Biochemist: What surface does the binder cover? The target is the glycine cleavage system H protein from Ciona, and the binder is a 66-residue minibinder.

Target: MASARLVNAVASKAFKSIQYSRVGFLSISQSNGLLKSFKPHCRRIHTTQLLSDKLFTKDHEWVSIENGVATFGITDYAQEKLGEVVYCELPEVGVECDKDDVIAVVESVKAASDIFAPVSGEVTKANESLVTSPGLINASPEDSAWIAKIKMSNDSDTDGLLNESDYKKLIVSLE

Starting binder: DLIALLYRLMKSYFRMYLKFKKKAKKAKKRGGENSKKYKFYERLAEIAFRLARIVQLLYFKAKRAQ

Structural biologist: It covers strands bearing Y87, A104 and V105, with many acidic residues alongside: E89, E92, D98, D100, D101, E107 and D114. Two binder helices lie against this surface. All structures and binding effects here are computed, and none has been tested experimentally.

Biochemist: Each variant is compared with the template, the best design so far. What about F14R with K22Y? The binder's F14 rests against target E89, A104 and V105, and its K22 forms salt bridges with D98 and D101.

Structural biologist: Computed binding goes down. The variant cannot be placed reliably, so its contacts are unknown. Burying a charge or removing salt bridges could each be responsible.

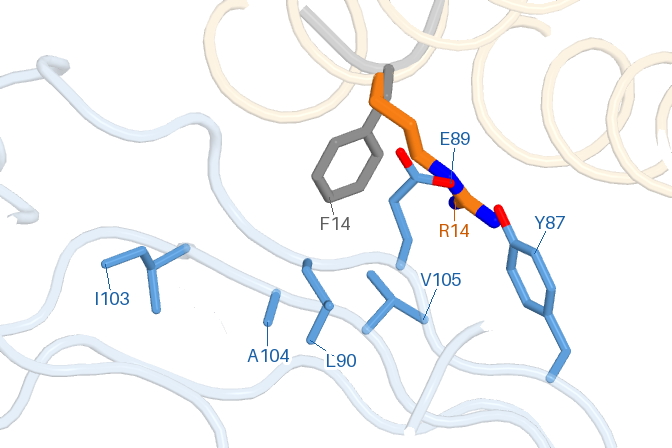
F14R overlaid on the template's pose near target E89, A104 and V105, with the old side chain gray, the new one orange and target residues blue. Dashes in these pictures mark polar contacts in a single prediction; the description keeps to bonds found in a majority of the models.

Biochemist: And K25E? The lysine pairs with target D101 and hydrogen-bonds to the backbone of D100.

Structural biologist: It is predicted to bind worse. The pose is uncertain, but a glutamate would probably be repelled by this acidic loop.

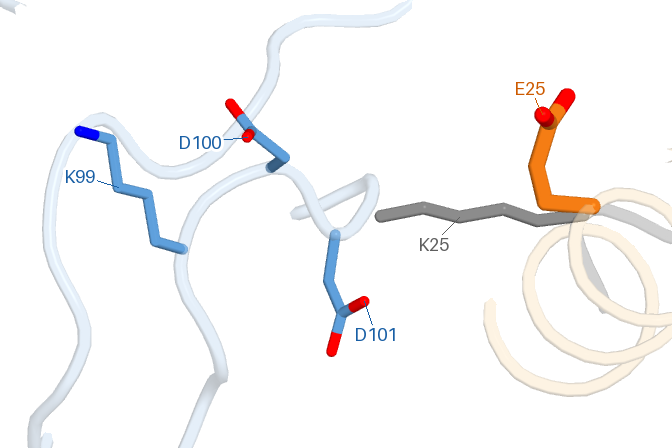
K25E overlaid on the template's pose, with target K99, D100 and D101.

Biochemist: On the second helix, F49 lies against target Y87 and V105. What does F49V do?

Structural biologist: Predicted affinity is about the same, and the template stays. Valine has no lasting contact, but the binder shifts, bringing its M10 and F14 against Y87. That may offset the missing ring.

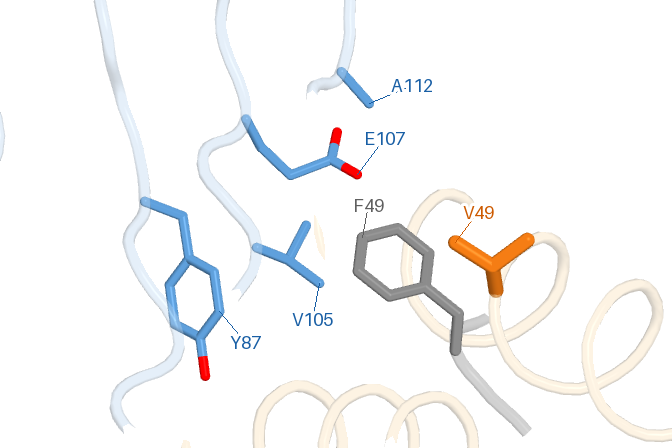
F49V with target Y87, V105, E107 and A112.

Biochemist: How about K25R with Q56Y? K25 holds the target's D100 and D101, and Q56 touches Y87.

Structural biologist: Computed binding goes up sharply, and this becomes the template. R25 keeps the D101 salt bridge and leans on D100. Y56 retains Y87 and reaches target V131, touching it and hydrogen-bonding to its backbone. Binder Y7, Y59 and K63 also pick up E128, V131 and T132, respectively, while F60 leaves V131. The wider footprint probably helps, though neither mutation can be credited alone.

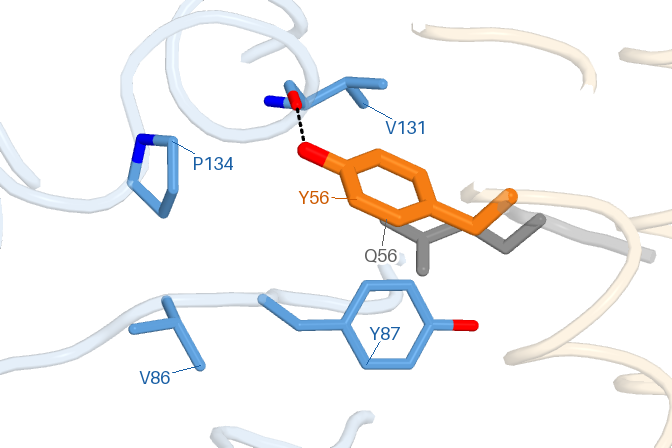
Q56Y with target V86, Y87, V131 and P134.

Biochemist: Take K11H with Y17F. K11 pairs with target E89, bonds to the L90 backbone and touches E92. Y17 sits on V105 and hydrogen-bonds to D114.

Structural biologist: The calculation strongly disfavors them and yields no dependable pose. Histidine is short and mostly neutral, and phenylalanine has no hydroxyl, so either could forfeit a bond to an acidic side chain.

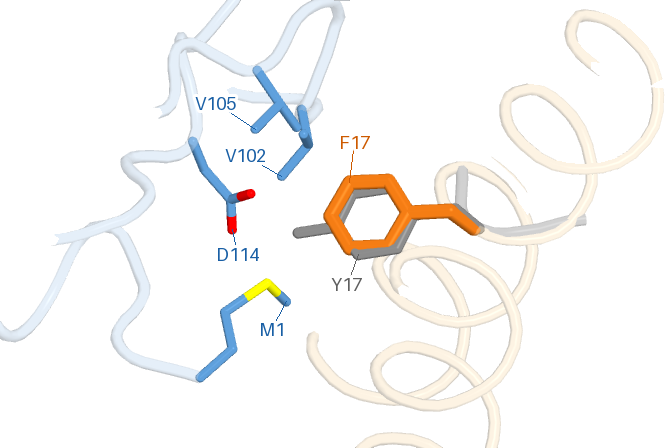
Y17F overlaid on the template's pose, with target V102, V105 and D114.

Biochemist: R53 lies along target Y87 and E107, forming a salt bridge with the latter. What happens with R53Y?

Structural biologist: Predicted affinity decreases. Tyrosine touches both residues but cannot form the salt bridge, and binder K22 also loses its pairing with D98. Contact alone seems a poor substitute for charge here.

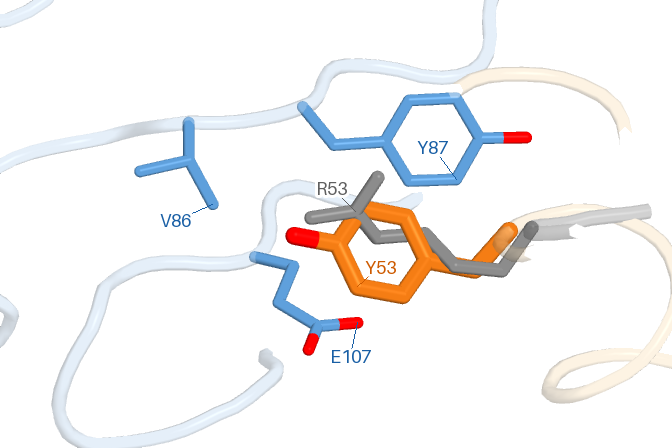
R53Y with target V86, Y87 and E107.

Biochemist: And Y7F with Y17A? Y7 hydrogen-bonds to target E128, while Y17 meets V105 and D114.

Structural biologist: That variant is predicted to bind much worse, and its placement is unresolved. Both hydroxyls are gone, along with the ring over V105. Y17 is replaced in two unfavorable variants, which suggests it matters, but each has another mutation.

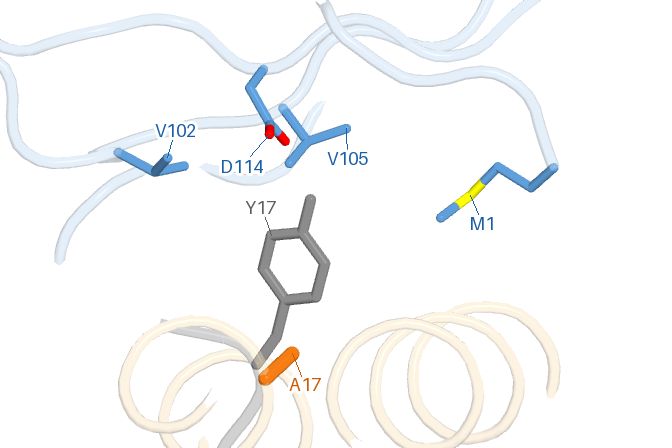
Y17A overlaid on the template's pose, with target V102, V105 and D114.

Biochemist: What of K22N with Y56I? K22 pairs with target D98 and D101, and Y56 spans Y87 and V131.

Structural biologist: Computed binding goes down steeply. N22 touches D101 and bonds to the V102 backbone but makes no salt bridge, and I56 keeps only Y87. The binder shifts, and its F49 comes away from Y87 and V105. Lost charge and lost aromatic reach may both contribute.

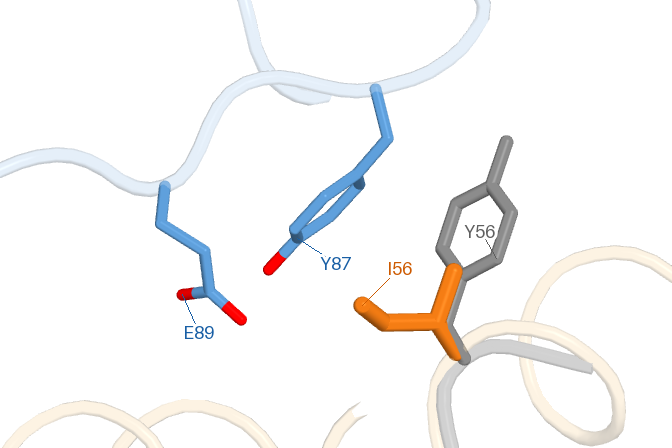
Y56I with target Y87 and E89, the old binder overlaid on the new pose.

Biochemist: Consider E46R with F49Y. E46 has no consistent partner, and in this template F49 touches target Y87, V105, E107 and A112.

Structural biologist: The pair is predicted to boost binding and is carried forward. Y49 stays against Y87 and V105 and adds a hydrogen bond to E107. R46 finds no regular partner either, but a positive charge could suit this acidic target from a distance. Their contributions cannot be separated.

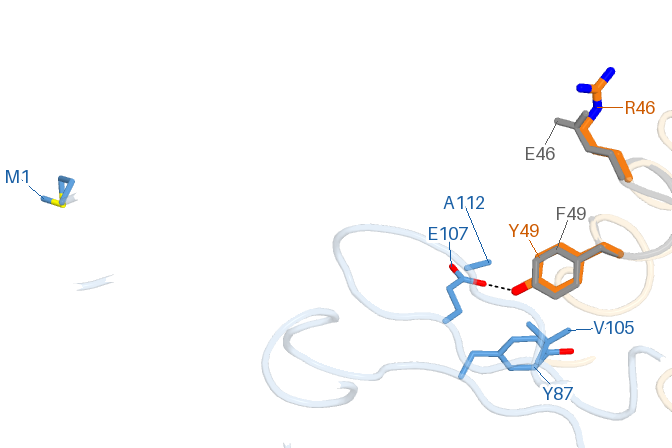
F49Y and E46R, with target Y87, V105, E107 and A112.

Biochemist: How does R53H fare? The arginine still engages target Y87 and E107.

Structural biologist: It is disfavored by the calculation. Histidine keeps Y87 but loses E107 altogether. As with tyrosine, the missing salt bridge is the likely cost.

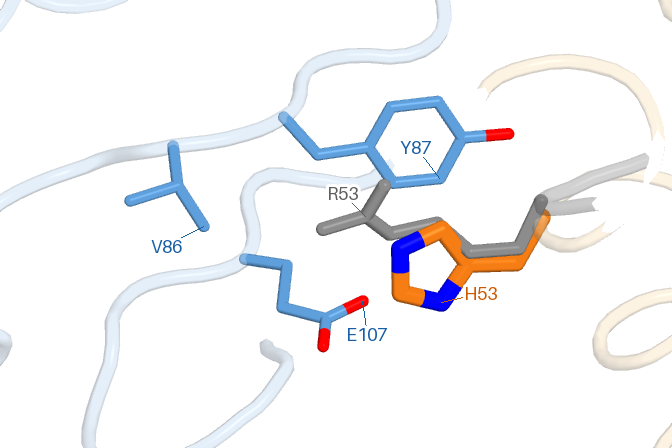
R53H with target V86, Y87 and E107.

Biochemist: A52 only grazes target Y87, and F60 just brushes T132. What do A52W and F60R do?

Structural biologist: Together they are predicted to diminish binding greatly. W52 contacts Y87, E89 and V105, while R60 settles on nothing. The binder shifts, losing the bonds from its Y7 to E128 and its K11 to the L90 backbone. Tryptophan may be too bulky, but F60R could also be responsible.

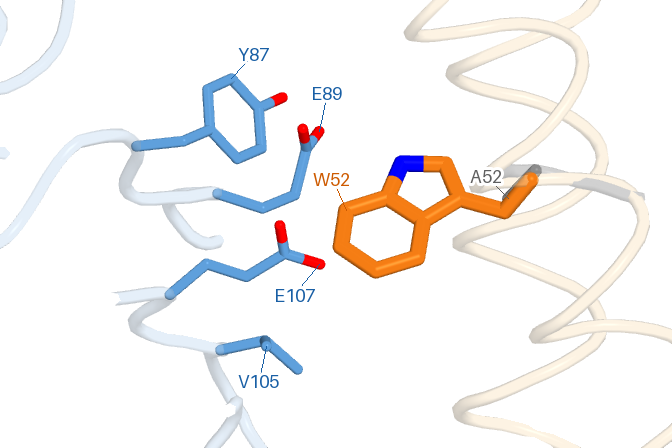
A52W with target Y87, E89, V105 and E107, the old binder overlaid on the new pose.

Biochemist: What about R15A with R53K? R15 forms a salt bridge with target E92, as R53 does with E107.

Structural biologist: Predicted affinity decreases. K53 preserves both the Y87 contact and the E107 salt bridge, whereas A15 no longer holds E92. That points toward R15A, although lysine may not fully match arginine.

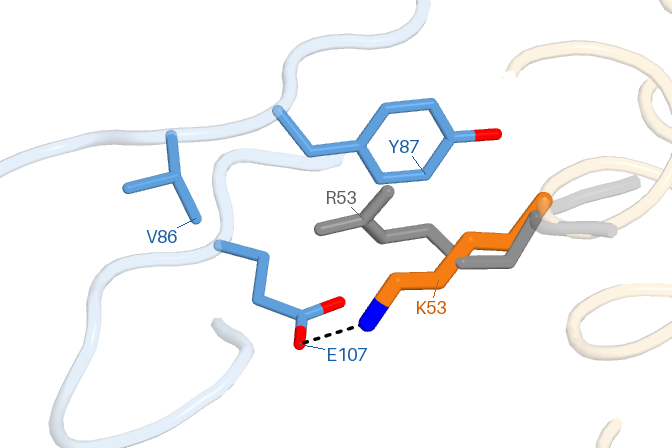
R53K with target V86, Y87 and E107.

Biochemist: L18 nestles against target V102 and I103. And L18V?

Structural biologist: Computed binding goes down a long way. Valine loses I103 and scarcely reaches V102. Both side chains are hydrophobic, so leucine's extra length is probably what fills this spot, though valine also suits helices less well.

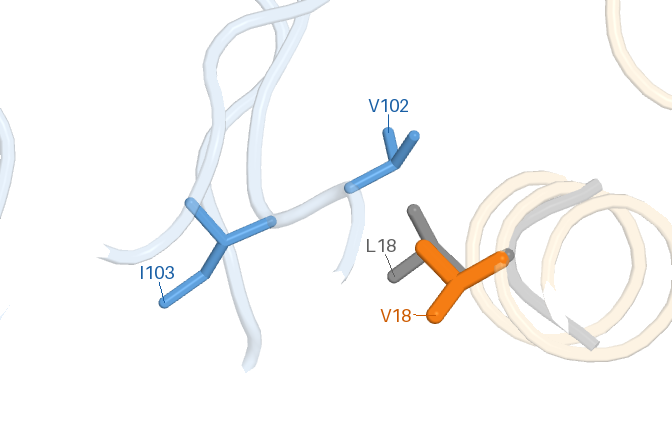
L18V with target V102 and I103.

Biochemist: What does K11F do by itself? The lysine engages target E89, E92 and the L90 backbone.

Structural biologist: It is predicted to bind far worse. The ring touches E92, but the E89 salt bridge and the backbone bond disappear. This site appears to need a charged tip more than hydrophobic bulk.

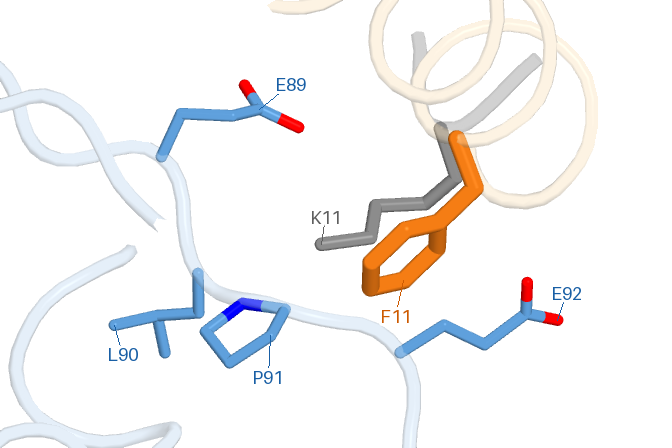
K11F with target E89, L90, P91 and E92.

Biochemist: And K11R with R15Y? The original residues pair with target E89 and E92, respectively.

Structural biologist: The calculation heavily disfavors this variant, and no trustworthy pose emerges. Tyrosine removes the charge facing E92. Arginine keeps the charge at 11, though its broader tip might fit poorly.

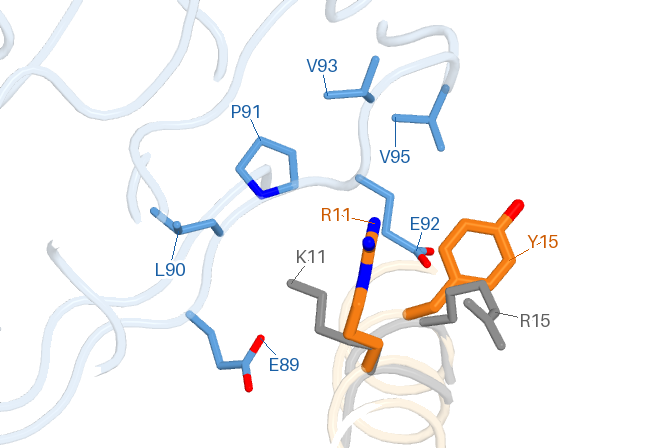
K11R and R15Y overlaid on the template's pose, with target E89, L90 and E92.

Biochemist: What happens with A52H, where the alanine makes only glancing contact with target Y87?

Structural biologist: Predicted affinity increases, making this the template. H52 hydrogen-bonds to Y87 and E89 and rests against E89. The binder shifts, and its Y49 gains A112. The Y7 bond to E128 and the K11 bond to L90 are lost, just as with tryptophan, so those losses alone cannot explain that variant's result. A compact polar ring seems to suit this position.

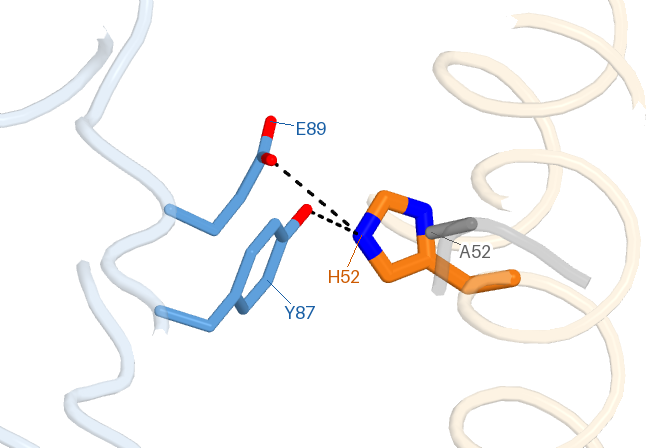
A52H with target Y87 and E89.

Biochemist: How about K11R with L18F? K11 now just pairs with target E89, and L18 still sits against V102 and I103.

Structural biologist: Computed binding goes down markedly, and the template stands. With the pose in doubt, contacts offer no explanation. Phenylalanine may crowd the leucine's site, or arginine may fit badly at 11.

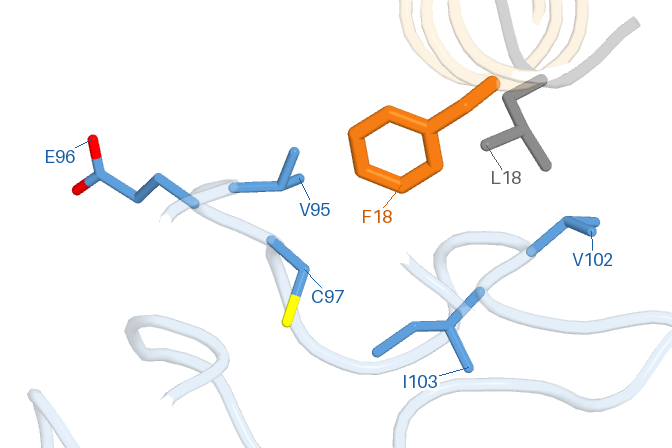
L18F overlaid on the template's pose, with target C97, V102 and I103.

Biochemist: Which design comes out best overall?

Structural biologist: The one carrying K25R, E46R, F49Y, A52H and Q56Y. It is predicted to bind far better than the starting design, and its interface is modeled with confidence.

Final binder: DLIALLYRLMKSYFRMYLKFKKKARKAKKRGGENSKKYKFYERLARIAYRLHRIVYLLYFKAKRAQ

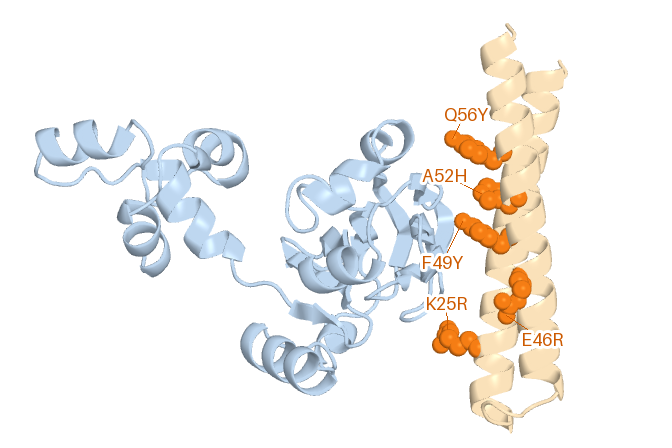
The final complex, with the target pale blue, the binder pale orange and side chains that differ from the start as orange spheres.

Biochemist: So what does this target want from a binder?

Structural biologist: The predictions favor a hydrophobic center flanked by positive charges. On the binder's first helix, F14 covers target A104 and V105, L18 fits against V102 and I103, and Y17 links V105 with D114. Around them, K11 pairs with E89, R15 with E92, K21 with D114, K22 with D98 and D101, and R25 with D101. On the second helix, R53 pairs with E107, and polar rings do well: Y49 bonds to E107, H52 bonds to Y87 and E89, and Y56 lies against Y87.

The single mutations argue most clearly against an acid at 25, a shorter side chain at 18, phenylalanine at 11 and uncharged rings at 53. Evidence from paired mutations is less certain, but it cautions against changing F14, R15, Y17, K22 or Y56, using arginine at 11, or placing bulkier rings at 18 or 52.